Designing a nanobody against a cupin domain-containing protein

The target is a cupin domain-containing protein from Balneolaceae.

Target sequence: MTVKEIKKQLESSKNPVAKAFHIGDHFKVLLFGFKKGMKLEDHKAHHPTKLLVIEGDVIYHQNKKDIRLKQHDEVDIPAEVAHSVGALEDSMILLTQG

Starting nanobody, numbered sequentially along the chain: EVKLVESGGGLVQPGGSLRLSCAASGGDFEVYDMGWYRQTPGKQRDLVADINYLDSKKYGDSVKGRFTISRDNTKNTVYLQMNSLKPEDTAVYYCARRPFGRGLREDDPDDYWGQGTQVTVSS

Predicted complex (target, then binder):
């Protein structure tokens, strides 16, 4: 019950909570939960990655631009480019990498 | 409960190689940033290598090109391959599990550190 576990842990966490949703030999799928105002600071992905907003509202920042993503919005994250994600509301996002 | 156990340290001659291992327990290994840090007496812990939850790697300037970090999610283990070792690499090496993209914040309660393994490079 990955989403339920994330939401439970968020009750006591100062940081976003991540869980592996499904991991195979050549891909990973992660879920991240956020309380309003939490963020993933600037970081990079080694492989191309896709972000899907399952619930809530986030700001995706890459270099010099911000993109607001609402429920069911998605963005492609290129490999080795710095990016960050900030939650405007309590949110759940899915990340796929492969 | 998160536990990190380092191994693979020891005494080695200059120019030699060592492979450090850090076995993690307590779950969720693959969704955290993992790293190696080193400390000499009287100094702060310095970043040696980091591999983030999306497998992007960073290295300290003094080890770039000589050290390689990797992780094996099936064994819940992170590795540091250290080649072309120099006397200045002598230190206690610590494994760490850190919150995503946080850098070196010493007071973060979500940080977990191993007990360290000594690496000594001497003729």
């Amino acid at each position: 019950m990955t989403v339920k576990e994330i939401k439970k842990q968020l009750e006591s966490s100062k940081n976003p909570v991540a869980k592996a949703f499904h991991i195979g030999d050549h891909f990973k799928v992660l879920l991240f939960g956020f309380k309003k105002g939490m963020k993933l600071e600037d970081h990079k992905a080694h492989h191309p990655t896709k972000l899907l907003v399952i619930e809530g509202d986030v700001i995706y920042h890459q270099n010099k631009k911000d993109i607001r993503l609402k429920q069911h919005d998605e963005v492609d994250i290129p490999a080795e480019v710095a990016h960050s994600v900030g939650a405007l509301e309590d949110s759940m996002i899915l990340l796929t990498q492969g | 409960e998160v536990k990190l156990v380092e191994s693979g340290g020891g005494l080695v001659q200059p120019g030699g190689s060592l492979r450090l291992s850090c076995a993690a327990s307590g779950g969720d290994f693959e969704v955290y940033d993992m790293g190696w840090y080193r400390q000499t007496p009287g100094k702060q812990r310095d970043l040696v290598a980091d591999i983030n939850y999306l497998d992007s790697k960073k290295y300290g300037d003094s080890v770039k090109g000589r050290f390689t970090i990797s992780r094996d999610n099936t064994k819940n283990t992170v590795y540091l391959q250290m080649n072309s070792l120099k006397p200045e690499d002598t230190a206690v090496y610590y494994c760490a599990r850190r919150p995503f993209g946080r850098g070196l914040r010493e007071d973060d309660p979500d940080d977990y550190w191993g007990q360290g393994t000594q690496v000594t490079v001497s003729s």

All structures and binding effects here are computed rather than measured, and they may be mistaken.

1. The first variant combines V31→I, D55→N and R102→E. In the binder, V31 rests against target A18, K19 and A20, D55 forms a salt bridge with target K28, and R102 hydrogen-bonds to target N15. The predicted interaction loses strength against the starting design. No reliable bound structure emerges. Removing the charge that pairs with K28 is a plausible cost, but the three changes cannot be separated. We keep the starting design.

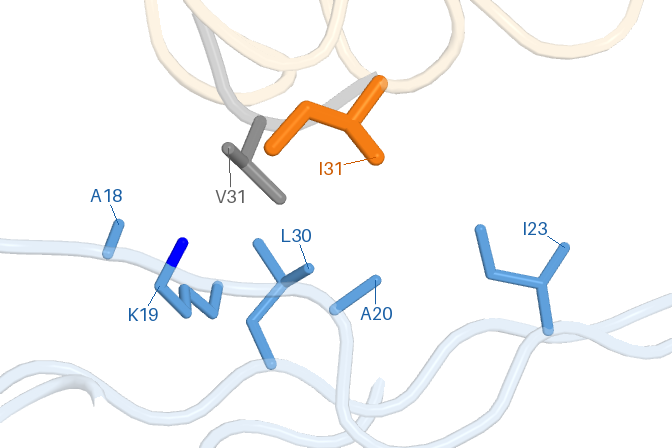
V31→I near target A18, K19 and A20, with the old side chain in gray, the new one in orange and target residues in blue. Here and below, any dashes link polar atoms that lie close in one sampled model; the text counts only contacts that most of the models share.

2. P99→R changes a CDR3 proline that has no lasting contact with the target. This variant is predicted to bind about the same. The arginine lies against target N15, and binder F100 picks up target V17, so extra contacts need not mean a better design. The change is not kept.

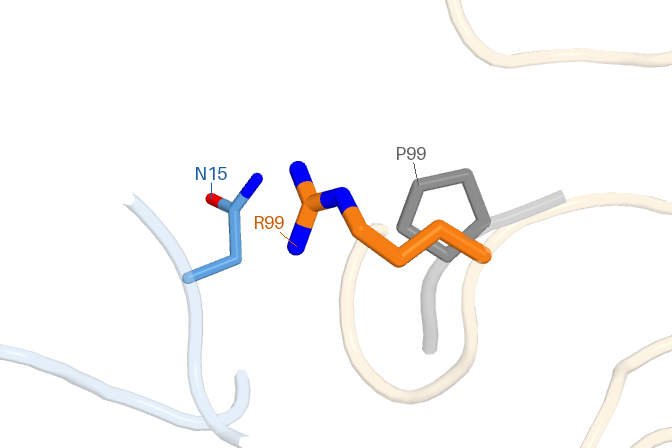
P99→R beside target N15.

3. L54→D alters CDR2, where the leucine sits against target A45 and Q97 while its backbone hydrogen-bonds to Q97 and to the backbone of target H46. Under this change, the interface is expected to become far weaker. The binder can no longer be placed with confidence. Aspartate probably pays heavily for shedding water in a spot that suits a nonpolar side chain. L54 stays.

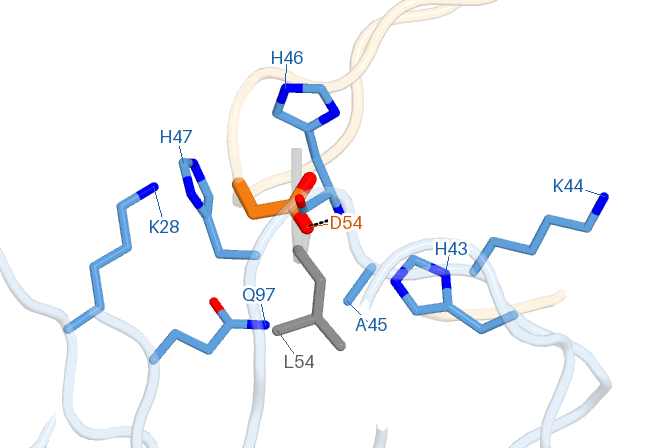
L54→D among target residues including A45, H46 and Q97.

4. V31→Y, P99→W and G101→F introduce three aromatic side chains. Binder V31 contacts target A18, K19 and A20, binder P99 has no steady partner, and binder G101 only grazes target E41. The modelled interaction loses a great deal of strength against the best design so far. With no dependable structure, crowding by the larger side chains is only a guess. None of the changes is kept.

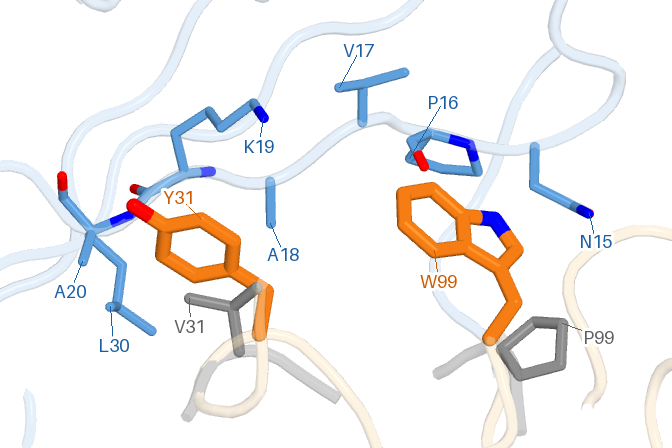
V31→Y and P99→W, with the variant laid onto the earlier design's pose, near target N15, A18, K19 and A20.

5. D110→S shortens a CDR3 residue that hydrogen-bonds to target N15. The prediction for this variant is that it binds about as well as before. Serine makes no steady contact, which suggests that the lost bond is worth little, as is common for polar groups that water can satisfy instead. We stay with the starting design.

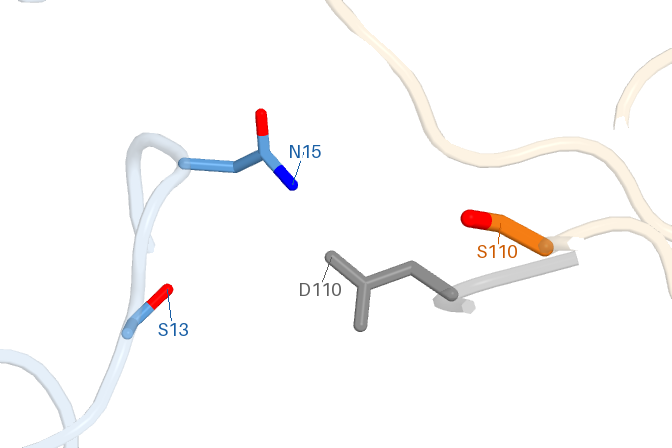
D110→S near target S13 and N15.

6. Y53→F removes a hydroxyl group from CDR2. The tyrosine lies against target L30, F32 and H43, hydrogen-bonds to H43, and bonds through its backbone to target K28. Under Y53→F, the predicted interface becomes stronger. Phenylalanine keeps the backbone bond and the contacts with F32 and H43, while binder F100 gains target V17. This largely nonpolar patch may favor a plain ring, with the hydroxyl costing more to bury than its bond repays. This variant becomes the best design so far.

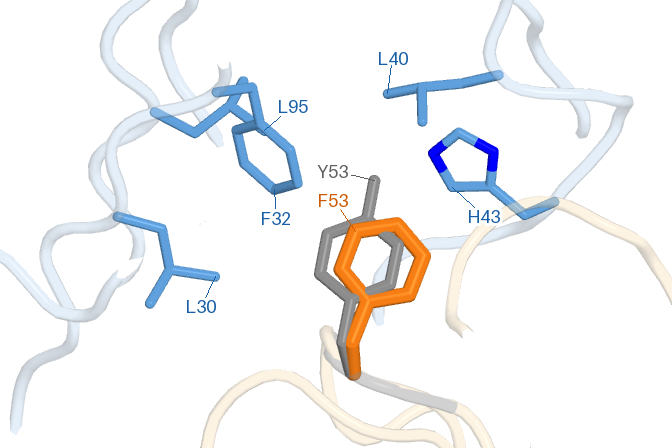
Y53→F among target L30, F32, L40, H43 and L95.

7. F100→P replaces a CDR3 ring that spreads over target P16, V17, A18, F32 and L40. The computed interaction gains strength over the best design so far. Proline touches only F32, but the loop's contacts with target N15 shift: binder P99 now leans on it, binder D108 hydrogen-bonds to it, and binder R102 eases away. Proline restricts the backbone and may favor a useful loop shape in this sequence. We carry P100 forward with F53.

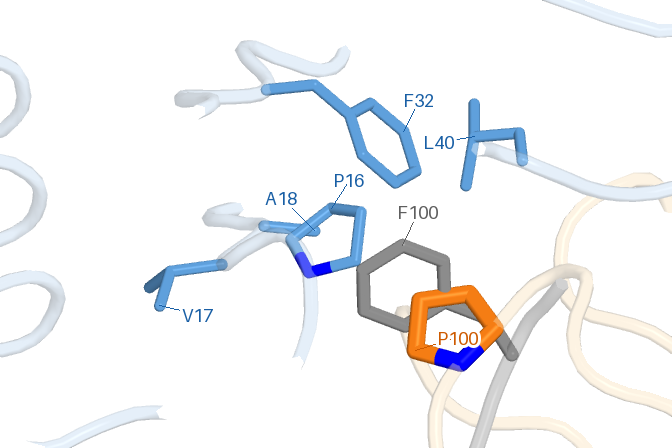
F100→P beside target P16, V17, A18, F32 and L40.

8. F53→M, R102→T and R105→M come together. Binder F53 contacts target F32 and H43, binder R102 brushes target N15 and E41, and binder R105 forms a salt bridge with E41. This variant is predicted to bind worse. M53 and T102 keep their predecessors' contacts, whereas M105 has no steady partner. The missing salt bridge, the missing aromatic ring or both could be responsible. All three changes are dropped.

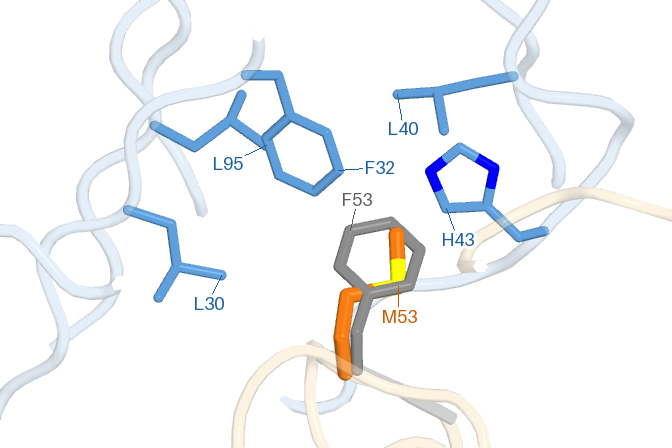
F53→M among target L30, F32, L40, H43 and L95.

9. D110→S returns, now alongside F53 and P100, where the aspartate still hydrogen-bonds to target N15. Under this change, the modelled interface becomes neither stronger nor weaker. Serine keeps the bond this time, while binder D108 loses its own to N15. The exact set of bonds these two positions offer seems to matter little. D110 stays.

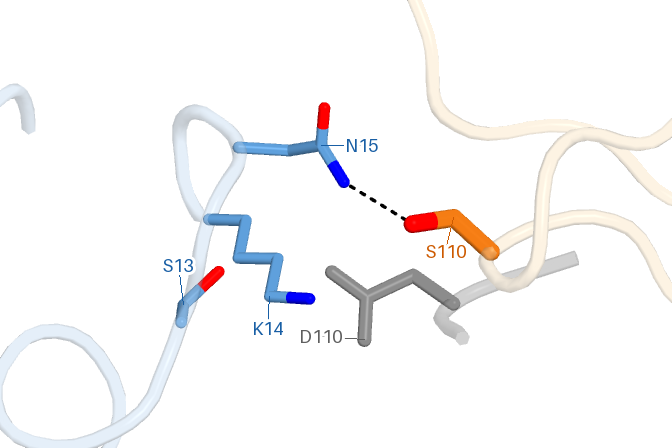
D110→S near target S13, K14 and N15.

10. P99→G swaps the proline resting on target N15 for the most flexible residue. The predicted interaction keeps the strength of the best design so far. Glycine loses that contact, and binder D28 stops packing against target K19. Meanwhile binder R102 and R105 engage N15, and binder F53 reaches target L30. Gains and losses may cancel, and the change is not kept.

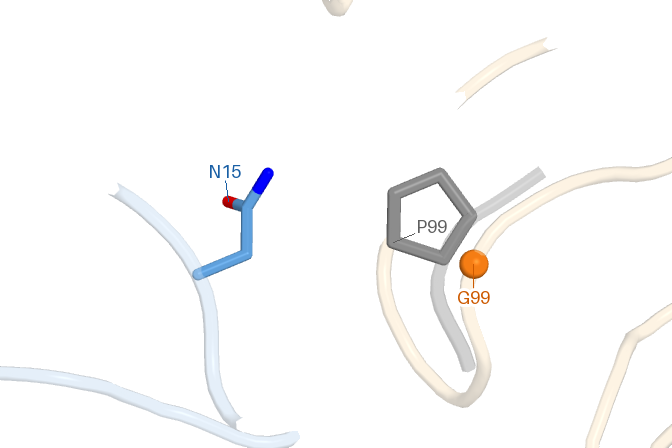
P99→G beside target N15.

11. P99→R, G103→K and L104→E put three charged residues into CDR3. Binder P99 touches target N15, while G103 and L104 have no regular partner on the target. This variant is expected to bind better. R99 both lies against N15 and hydrogen-bonds to it, K103 reaches target E41, and E104 stays free. Both new contacts could help, with lysine's positive charge suiting the acidic E41, but no single change can claim the gain. All three are carried forward.

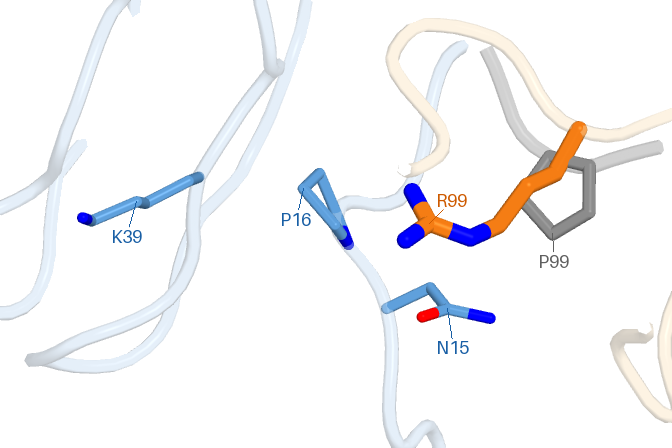
P99→R near target N15, P16 and K39.

12. R99→Y replaces the arginine that touches and hydrogen-bonds to target N15. Under this change, the computed interface becomes weaker. Tyrosine still touches N15 but makes no hydrogen bond, and binder R71 now sits close to target K28, another positive charge. Either the lost bond or that repulsion may contribute. R99 stays.

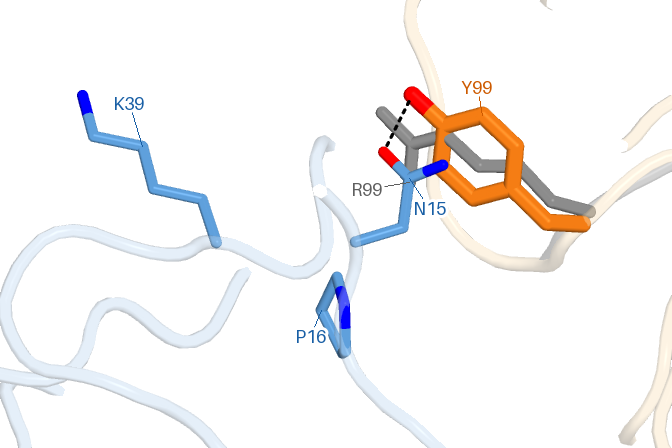
R99→Y near target N15, P16 and K39.

13. R99→P and P100→F restore two starting residues, together with the new change R102→Q. Beforehand, binder R99 bonds to target N15, binder P100 rests on target F32, and binder R102 skims target E41. The predicted interaction loses much of its strength against the best design so far. P99 touches N15 without a hydrogen bond, F100 meets target L40 instead of F32, and Q102 just reaches target D42. Binder R71 again approaches target K28. The loop probably sits less well after the combined changes, and none is kept.

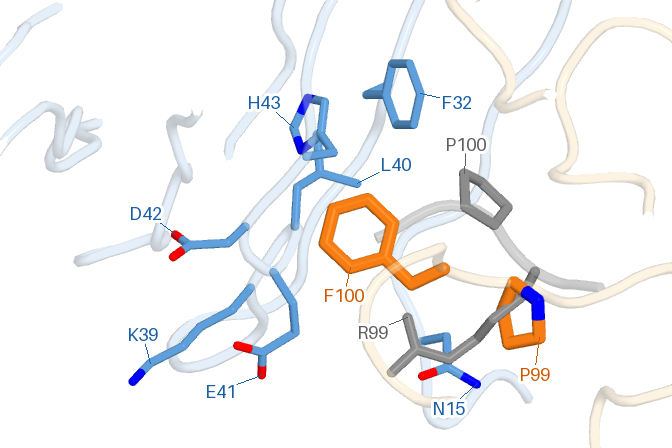
P100→F and R99→P near target residues including N15, F32 and L40.

14. R99→S puts a small polar residue in place of the arginine that lies against target N15 and bonds to it. The prediction here is that the variant binds worse. Serine preserves both kinds of contact, although binder E30 loses target A20. A hydrogen bond to N15 is therefore not enough. Arginine's length or charge may matter in this version of the loop, but the local contacts do not explain the result. We keep R99.

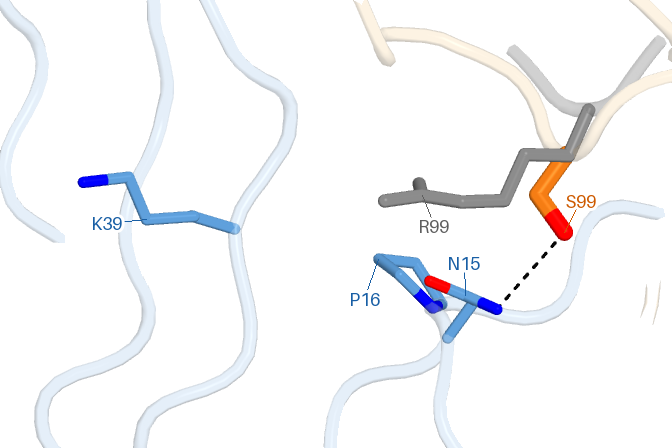
R99→S near target N15, P16 and K39.

15. L54→I exchanges isomers at the CDR2 position that contacts target A45 and Q97 and makes backbone hydrogen bonds to target H46 and Q97. Under L54→I, the interface is predicted to become weaker. Isoleucine keeps all of these and adds target H43 and K44, while binder F53 gains target L30. The contacts alone do not account for the loss; branching next to the backbone may strain the fit. L54 stays.

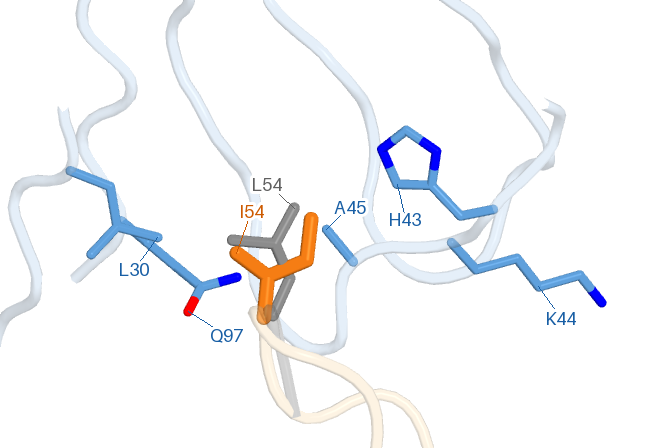
L54→I among target L30, H43, K44, A45 and Q97.

16. P100→F is now made alone, replacing the proline that rests on target F32. The modelled interaction keeps the strength of the best design so far. Phenylalanine covers target P16, V17, A18, F32 and L40, but binder V31 loses target A20 and binder D108 loses its bond to target N15. Proline's earlier advantage thus seems to depend on its neighbors, and this change alone does not explain the large drop in variant 13. P100 is retained.

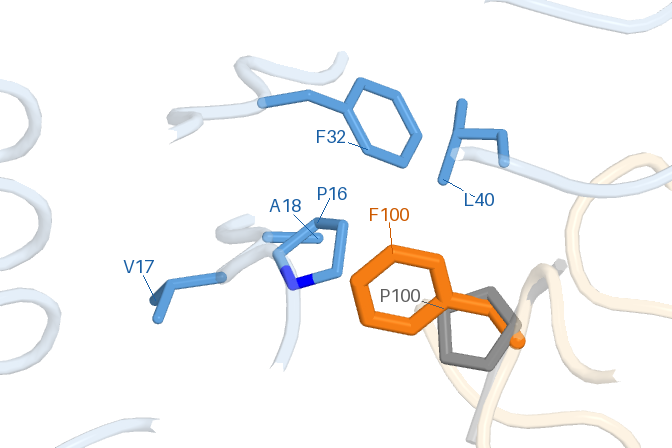
P100→F beside target P16, V17, A18, F32 and L40.

17. D28→F, D55→M and R102→L turn three charged residues nonpolar. Binder D28 and D55 form salt bridges with target K19 and K28 respectively, and binder R102 lightly touches target E41. This variant is predicted to bind far worse. Both bridges vanish, and of the new residues only M55 finds a steady partner, target H46. Binder E30 loses target A20, and E41 loses both its contact with binder K103 and its backbone bond to binder G101. Lost charge pairing is a likely cause, though it is not isolated. The changes are dropped.

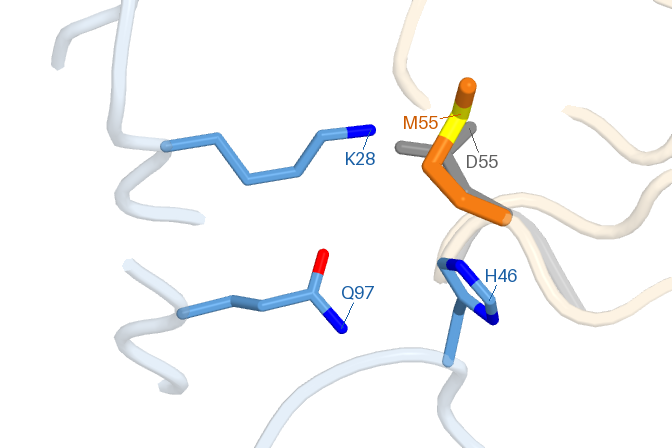
D55→M near target K28, H46 and Q97.

18. V31→D, L54→H and G101→A alter all three binding loops. Binder V31 lies on target A18, K19 and A20, binder L54 fits against target A45 and Q97, and binder G101 shares a backbone hydrogen bond with target E41. Under these changes, the expected interface becomes far weaker. No trustworthy bound arrangement is found. Polar groups may be unwelcome at the two nonpolar positions, and alanine may restrict a backbone shape that glycine allows. None is kept.

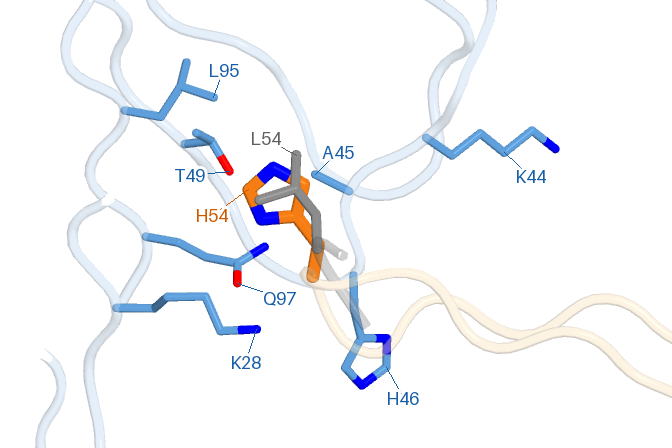
L54→H, with the variant laid onto the earlier design's pose, near target A45, H46 and Q97.

The best design overall is variant 11, which carries Y53→F, P99→R, F100→P, G103→K and L104→E. It is predicted to bind far better than the starting design, and its interface is modelled with confidence.

Final sequence: EVKLVESGGGLVQPGGSLRLSCAASGGDFEVYDMGWYRQTPGKQRDLVADINFLDSKKYGDSVKGRFTISRDNTKNTVYLQMNSLKPEDTAVYYCARRRPGRKEREDDPDDYWGQGTQVTVSS

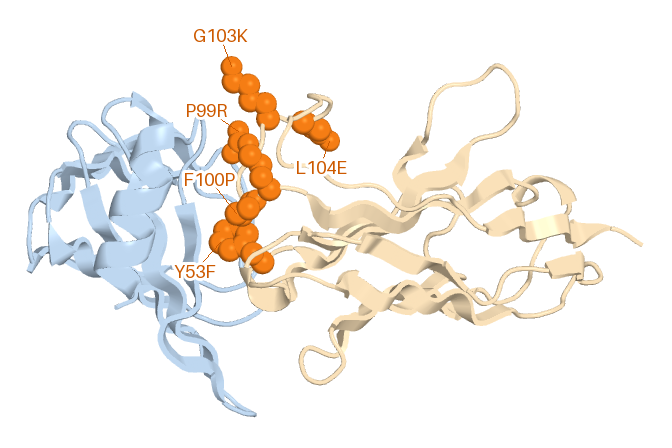
The whole final complex, with the target in pale blue, the binder in pale orange and the side chains that differ from the start as orange spheres.

What does this target want from a binder? In CDR2, the predictions favor nonpolar side chains of the right shape: phenylalanine at 53 against target F32 and H43, and leucine at 54 against target A45 and Q97, both anchored by backbone hydrogen bonds. The favored design also keeps acidic residues at 28 and 55 opposite target K19 and K28, a compact valine at 31, and glycine at 101 bonded to the backbone of target E41, although these positions are only ever changed in combination. Binder E30, N52 and S56 make further contacts whose value is untested.

In CDR3, the predictions favor a combination: arginine at 99 against target N15, proline at 100 on target F32, and lysine at 103 beside target E41, accompanied by glutamate at 104. Context matters, since R99 brings no gain in the starting loop yet outperforms tyrosine and serine in the final one, where phenylalanine serves about as well as proline at 100. Position 110 tolerates serine in both settings tried.

The predictions argue against aspartate or even isoleucine at 54, against adding several bulky rings at once across 31, 99 and 101, and against sets of changes that remove salt bridges. They also give no reason to prefer a design simply because it touches more of the target.